Refining an antibody against a DPANN protein

Our starting design was an antibody Fv that sat against a mostly helical face of its target, a nucleotide modification associated domain-containing protein from the DPANN group, or possibly one domain of it. Every structure and binding outcome here came from computation, and none from experiment.

Target: MNEPLMEAIADEVKELLKEKNKSYGDGNITSIGKQGILIRLQEKVERLKNMIEKDIDDKESREDSWKDIIGYGIIGTMVERGGWE

Starting design: VH: DVQLQESGPSLVKPSQTLSLTCSVTGDSISILAYSWIRKFPGNRLEYMGFVLPDGGALYNPSLKSRISITRDTSKNQYYLDLNSVTTEDTATYYCANDVLDYWGQGTLVTVSA VL: DIVLTQSPATLSVTPGNSVSLSCRASQSVRSELHWYQQKSHESPRLLIKYANERASGIPSRFSGSGSGTDFTLSINSVETEDFGMYFCQQDDSDPLTFGGGTKLEIK

The predicted pose of the binder on its target:
């Protein structure tokens, strides 16, 4: 495994979450609960499936969707642990 | 194969609560969340918020103290309540699904004394 | 909130000619930018999702481009049925926001 690349991607997702948390204020995203987080995650999965099925050549958009899925996974895990706020 | 239809009063007085219903027909099982959007005179669109199957909702901060979006799954209906309206709340109100690709026909609500 | 600024406010065109409509975001929305058409007395209709993907049933004369902050909707060989309002919408950040619209009208 290319550990430096893996670590760089994790850092990018971490910074993305920090920036979005500033925009939302007092945990607005977690007000939609685990079900809401899953719905948002599912939308990103469907986006990726569509891009693969239609052979859409947009690497940047695919990467954005992957990073959003990682981000929602982090948020969901934090909610399970009671640690978002 | 999904249809959304807004209903409610077309005229509301200032300081009252604006209450609208979105009725969903067709195959609604695949639609998990419902949104309300309004269009002001002059063509400005504003996203108001959404509600989830479990009753969780997320609102536009500009409306947070005045808005409530709720649902009755037994009737397949979704509701908008907007409190303390002013003439600035005059708009066409739409309900839509979570990804905003199914929209109702819209209902014009005028706030006037 | 992310502000989407559309220009021009009104665009007059003779059918058969091509046009481009601009949408500029106040901060990056990556590719989470969508385009809607709204004709008189109708509900908004999704045209383009994710900046450049035509929605189902949308004619190939419509295309979208851009990422980040600058986006363009292009209509090649405008037809009379294309006149109406065009809005961009972002869902990269809550709350979802719309642009102010461009009115496409017959010259």
């Amino acid at each position: 495994m290319n550990e430096p690349l893996m670590e760089a991607i994790a850092d990018e997702v971490k910074e993305l979450l920090k920036e979005k948390n500033k925009s939302y204020g007092d945990g607005n995203i977690t007000s939609i609960g685990k079900q809401g987080i899953l719905i948002r995650l599912q939308e990103k999965v469907e986006r990726l499936k569509n891009m693969i099925e239609k052979d859409i050549d947009d690497k940047e958009s695919r990467e954005d969707s992957w990073k959003d899925i990682i981000g929602y996974g982090i948020i969901g895990t934090m909610v399970e642990r009671g640690g978002w706020e | 194969d999904v249809q959304l239809q807004e209903s409610g009063p077309s005229l509301v007085k200032p300081s009252q609560t604006l209450s609208l219903t979105c009725s969903v027909t067709g195959d609604s099982i695949s639609i998990l969340a419902y949104s309300w959007i309004r269009k002001f005179p002059g063509n400005r669109l504003e996203y108001m918020g959404f509600v989830l199957p479990d009753g969780g909702a997320l609102y536009n901060p500009s409306l947070k103290s005045r808005i409530s979006i709720t649902r009755d799954t037994s009737k397949n209906q979704y509701y908008l309540d907007l409190n303390s309206v002013t003439t600035e709340d005059t708009a066409t109100y739409y309900c839509a699904n979570d990804v905003l690709d199914y929209w109702g026909q819209g209902t014009l609500v005028t706030v006037s004394a | 909130d992310i502000v989407l600024t559309q220009s021009p406010a009104t665009l007059s065109v003779t059918p058969g000619n091509s046009v481009s409509l601009s949408c500029r975001a106040s901060q990056s929305v990556r590719s989470e930018l969508h385009w809607y058409q709204q004709k008189s007395h109708e509900s908004p209709r999704l045209l383009i999702k994710y900046a450049n993907e035509r929605a189902s049933g949308i004619p190939s004369r419509f295309s979208g481009s851009g990422s980040g902050t600058d986006f363009t909707l292009s209509i090649n060989s405008v037809e009379t049925e294309d006149f109406g309002m065009y809005f961009c919408q972002q869902d990269d950040s809550d709350p979802l926001t719309f642009g102010g619209g461009t009115k496409l009208e017959i010259k």

With each chain numbered sequentially, the heavy chain lay mainly over target I32, Q35, G36 and I39, a largely nonpolar patch. The light chain formed salt bridges with target K20, R40, K44, R47 and D68. Each mutant was made from the best design so far, the incumbent, and compared with it.

Mutant 1. The change was heavy L58Q, in CDR-H2, where the leucine rested against target N28 and I32. It was predicted to have no effect on binding. The glutamine kept that packing and added a hydrogen bond to the backbone of target N28, perhaps only repaying the cost of taking an amide out of water. The leucine stayed.

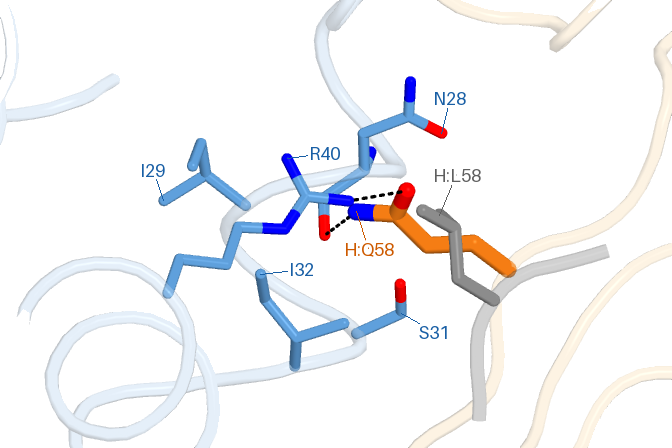
Heavy L58Q near target N28 and I32, with the old side chain gray, the new one orange and target residues blue. Only one of the repeated predictions is pictured each time, with dashes for its possible hydrogen bonds; the text follows the consensus of the predictions, so the two can differ.

Mutant 2. Heavy D54L replaced a CDR-H2 aspartate that lay against target Q35 and made a backbone hydrogen bond with it. Predicted binding stayed put. Leucine preserved both interactions, suggesting that neither needed the charge. We kept the incumbent.

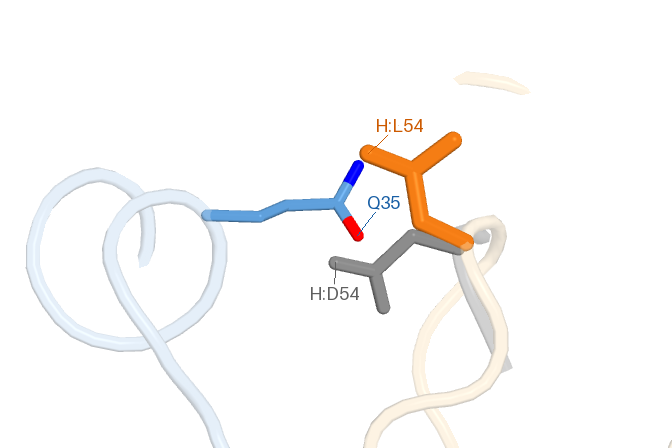
Heavy D54L beside target Q35.

Mutant 3. This combined heavy L52D with heavy D98R. The CDR-H2 leucine had covered target I32 and G36, and the CDR-H3 aspartate had sat near the similarly charged target E43. The mutant showed unchanged binding in the model. Heavy R98 formed a salt bridge with target E43, while heavy D52 only grazed the nonpolar patch. Heavy F50 also lost target I32, and light D92 lost target K20. Gains and losses may have cancelled, and the pair was not adopted.

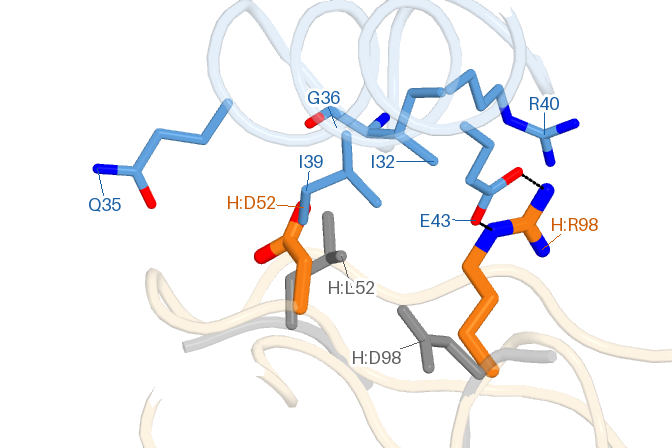
Heavy L52D and D98R with target I32, G36, R40 and E43.

Mutant 4. Heavy D54N was built from the incumbent, altering the aspartate next to target Q35. It was predicted to be neither stronger nor weaker. The asparagine kept the existing contacts and added a hydrogen bond to target Q35, apparently worth little on its own. The starting design remained the incumbent.

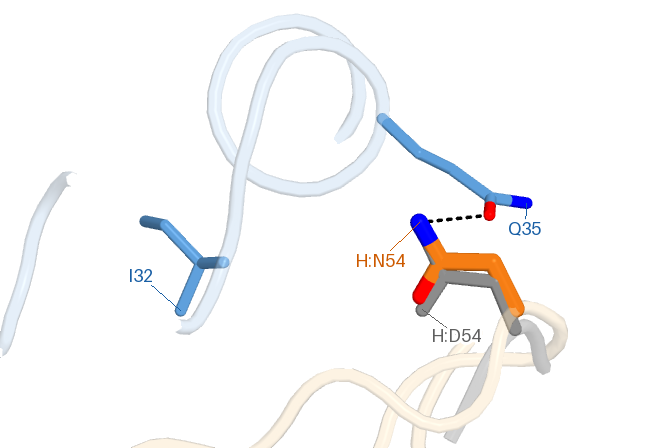
Heavy D54N with target I32 and Q35.

Mutant 5. Heavy L32F enlarged a CDR-H1 residue that touched target I39. It had no effect on computed binding. The phenylalanine found no stable contact with the target, so the leucine's contact was probably dispensable. The change was set aside.

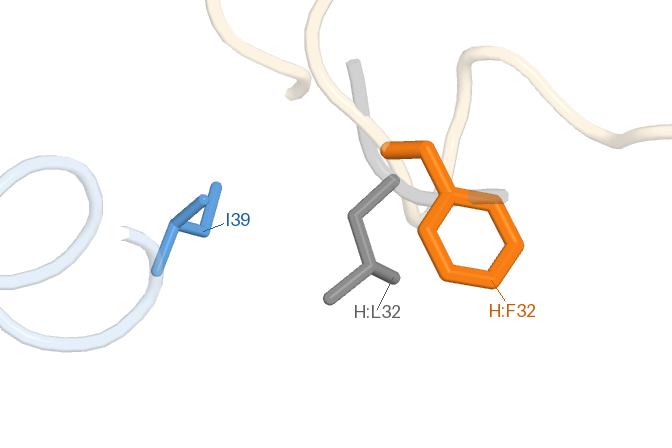
Heavy L32F and target I39.

Mutant 6. Light S93F replaced a CDR-L3 serine that only brushed target K20. Predicted binding went up. The ring settled against target E19 and K20, and neighboring light D94 gained a hydrogen bond to target Y24. Long charged side chains have nonpolar stems, and the ring probably covered surface that serine could not reach. This became the incumbent.

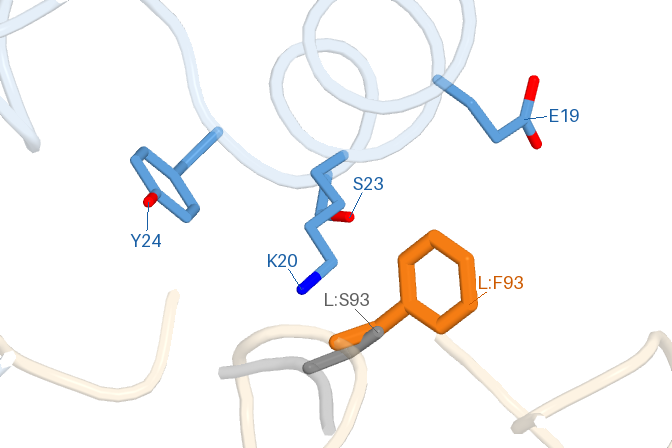
Light S93F among target E19, K20, S23 and Y24.

Mutant 7. Heavy D98R, now alone, reversed the negative charge facing target E43. The mutant showed improved binding in the model. The arginine packed against target E43 and formed a salt bridge with it. Turning repulsion into attraction likely outweighed the nearby positive charge of target R40. Elsewhere, light N52 gained a hydrogen bond to target D58, while light D94 lost its bond to target Y24. The change was carried forward.

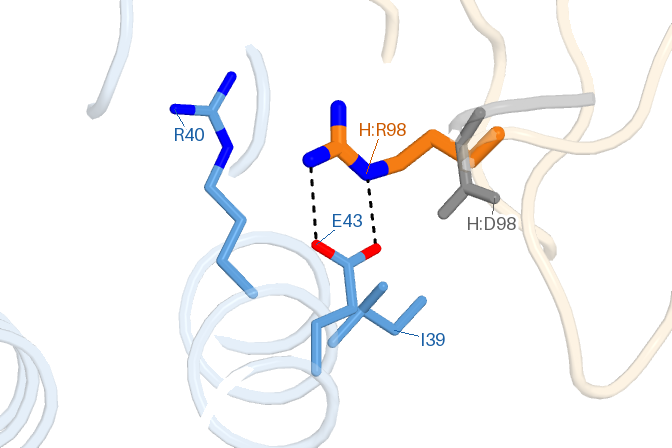
Heavy D98R with target I39, R40 and E43.

Mutant 8. Heavy L52D was built from this new incumbent, removing the leucine over target I32 and G36. It was the weaker predicted binder. The aspartate hardly reached those residues, and the backbone hydrogen bond between heavy D54 and target Q35 disappeared. A carboxylate presumably gave up water here without finding a partner. That cost would also explain why the arginine's benefit was hidden in mutant 3. We retained the leucine.

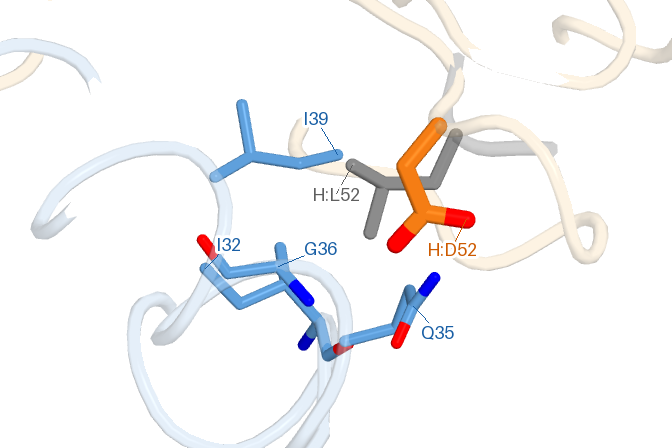
Heavy L52D facing target I32, Q35 and G36.

Mutant 9. Light E32Y replaced a CDR-L1 glutamate that formed a salt bridge with target K44 but lay near the negative target D68. It was predicted to leave binding unchanged. The tyrosine hydrogen-bonded to both and to the backbone of target D64, and packed against target D64 and D68. These contacts seemed a fair trade for the salt bridge, and the incumbent stood.

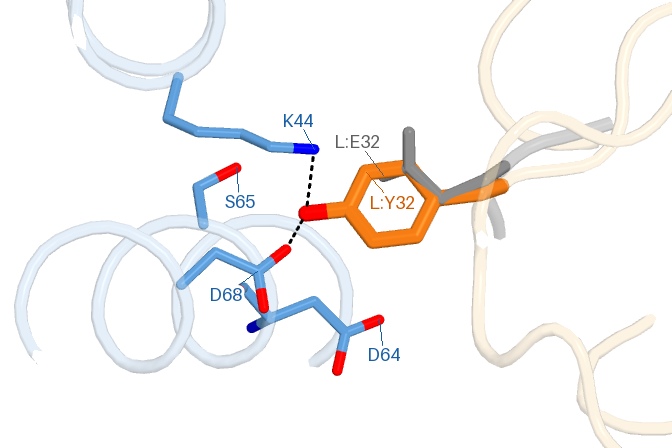
Light E32Y with target K44, D64 and D68.

Mutant 10. Heavy F50H came with heavy D54R, both in CDR-H2. The phenylalanine had packed against target I32, and the aspartate against target Q35. Computed binding went down. The histidine made only glancing contact with target I32 and R40, whereas the arginine kept the aspartate's interactions. Lost nonpolar packing was a plausible cause, but neither change was tested alone. Both were dropped.

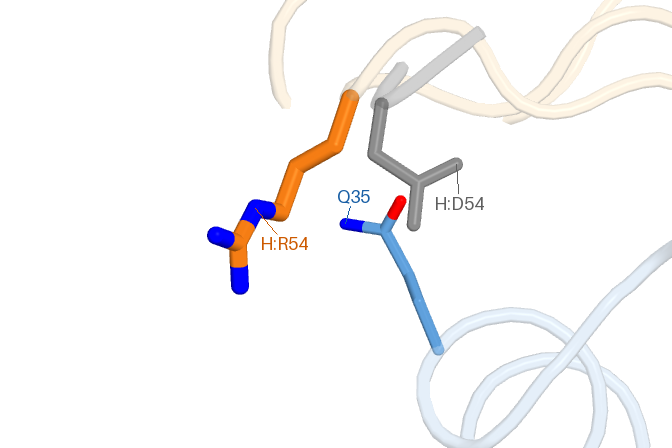
Heavy D54R beside target Q35.

Mutant 11. Heavy L52S was paired with light D94G. The leucine had covered target I32 and G36, and the CDR-L3 aspartate had touched target Y24 and formed a salt bridge with target R40. The mutant showed unchanged predicted binding. The serine hydrogen-bonded to the backbone of target I32, and the glycine's backbone bonded to target S23. Heavy A57 reached target S31, and heavy L58 packed against target Y24 and I32. This rearrangement may have offset the lost contacts. Neither change was kept.

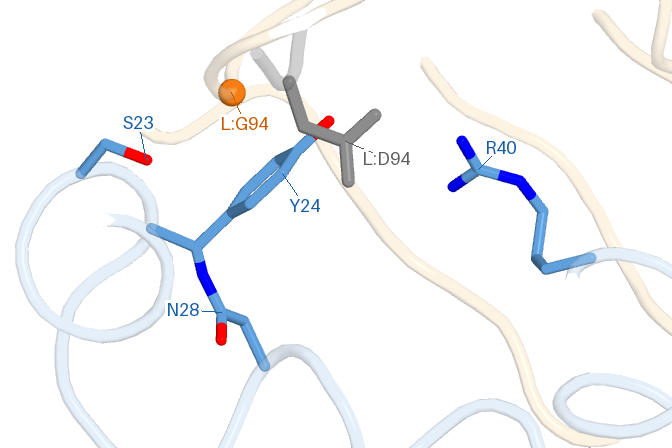
Light D94G with target S23, Y24 and R40.

Mutant 12. Light R30Y and light S31Y were built into CDR-L1 of the incumbent. The arginine had formed a salt bridge with target D68 and leaned on target D64, which the serine scarcely touched. This was the weaker binder in the model. Light Y30 packed against target L16 and K20, and light Y31 against target E60 and S61. However, the salt bridge was gone, and CDR-L3 lost contacts with target K20 and Y24. The rings may have unsettled that neighboring loop, though their effects could not be separated. The incumbent stayed.

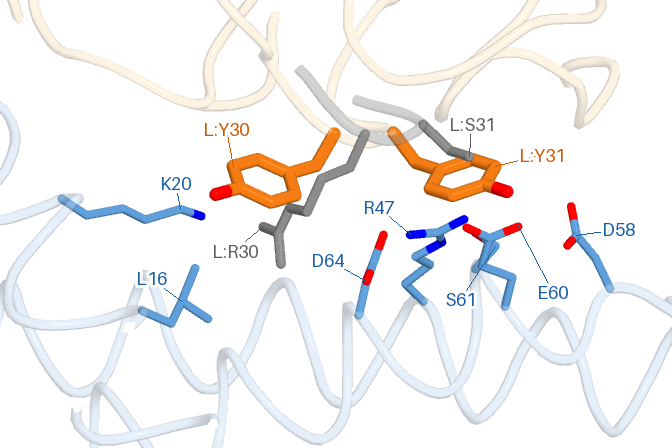
Light R30Y and S31Y with target L16, K20, E60 and D64.

Mutant 13. Heavy D54N returned alongside light N52R. The aspartate had contacted target Q35, and the CDR-L2 asparagine had hydrogen-bonded to target D58. Together the changes improved predicted binding. Light R52 formed salt bridges with target D58 and E60, and heavy N54 again added a hydrogen bond to target Q35. A positive charge plausibly suited that acidic patch, and heavy D54N had been neutral in the starting design. Still, light N52R was never tested alone, so the credit belonged to the pair. Both entered the incumbent.

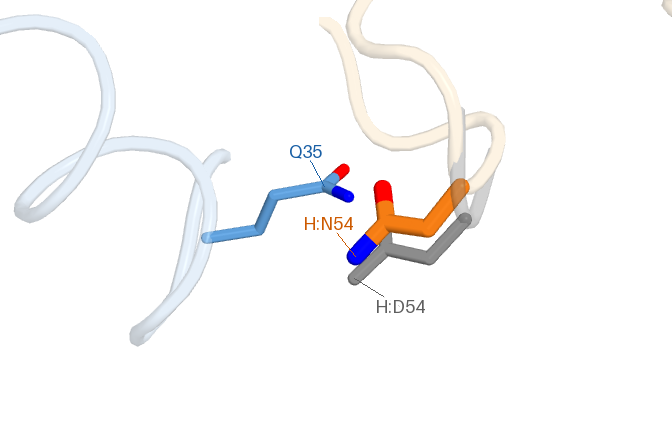
Heavy D54N next to target Q35.

Mutant 14. Light F93Y added a hydroxyl to the ring lying across target E19, K20 and S23. Modelled binding stayed put. The tyrosine still packed against target K20 and S23, though no longer E19, suggesting that the ring mattered more than its tip. We kept phenylalanine.

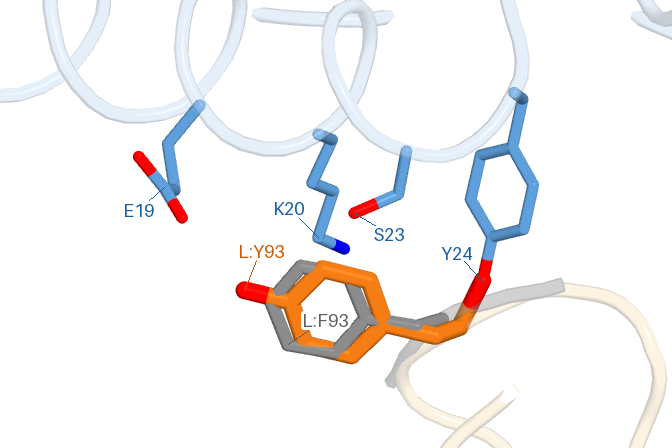
Light F93Y with target E19, K20 and S23.

Mutant 15. Light Q27K replaced a CDR-L1 glutamine that hydrogen-bonded to target E19. The mutant showed unchanged predicted binding. The lysine formed a salt bridge with target E19 and a hydrogen bond to target S23, and the contacts did not explain why this brought no gain. The glutamine stayed.

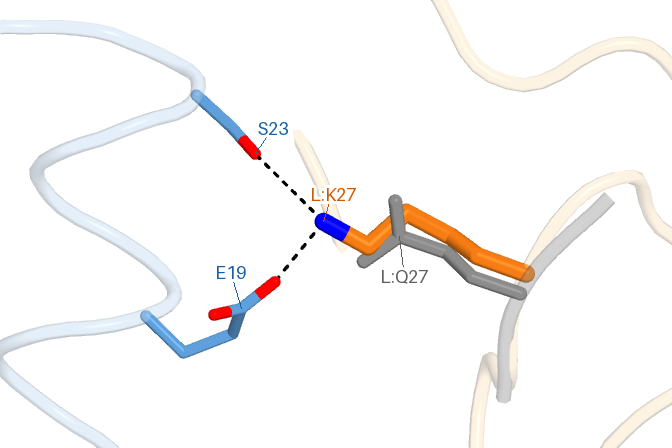
Light Q27K with target E19 and S23.

The best design was therefore mutant 13, carrying heavy D54N and D98R with light N52R and S93F. It was predicted to bind far better than the start, with a confidently modelled interface.

Final design: VH: DVQLQESGPSLVKPSQTLSLTCSVTGDSISILAYSWIRKFPGNRLEYMGFVLPNGGALYNPSLKSRISITRDTSKNQYYLDLNSVTTEDTATYYCANRVLDYWGQGTLVTVSA VL: DIVLTQSPATLSVTPGNSVSLSCRASQSVRSELHWYQQKSHESPRLLIKYARERASGIPSRFSGSGSGTDFTLSINSVETEDFGMYFCQQDDFDPLTFGGGTKLEIK

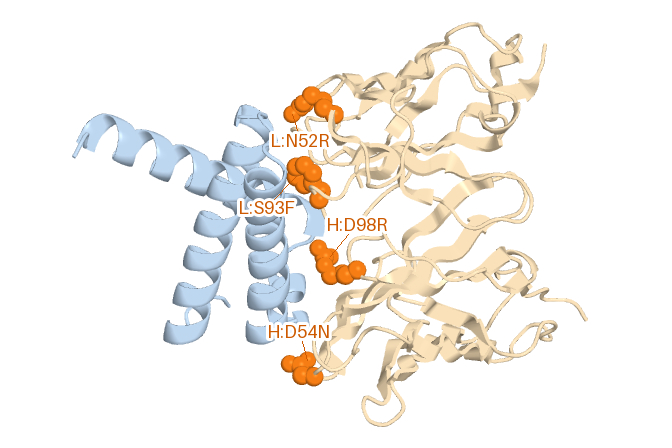
The final complex, with the target pale blue, the binder pale orange and the side chains that differ from the start as orange spheres.

What, then, did this target want? The predictions favored an aromatic ring at light 93, over target K20 and S23, and arginine at heavy 98, opposite target E43. They also favored arginine at light 52, by target D58 and E60, together with asparagine at heavy 54, otherwise a fairly tolerant position. The best model retained nonpolar heavy F50, L52 and P53 over the patch from target I32 to I39. It also kept light R30 against target D64 and D68, and acidic light E32, E53, D92 and D94 against target K44, R47, K20 and R40, respectively.

The predictions argued against aspartate at heavy 52, against heavy F50H combined with D54R, and against paired tyrosines at light 30 and 31. Extra polar contacts alone often earned nothing. The clearest predicted gains came from covering unused surface and turning a charge repulsion into an attraction.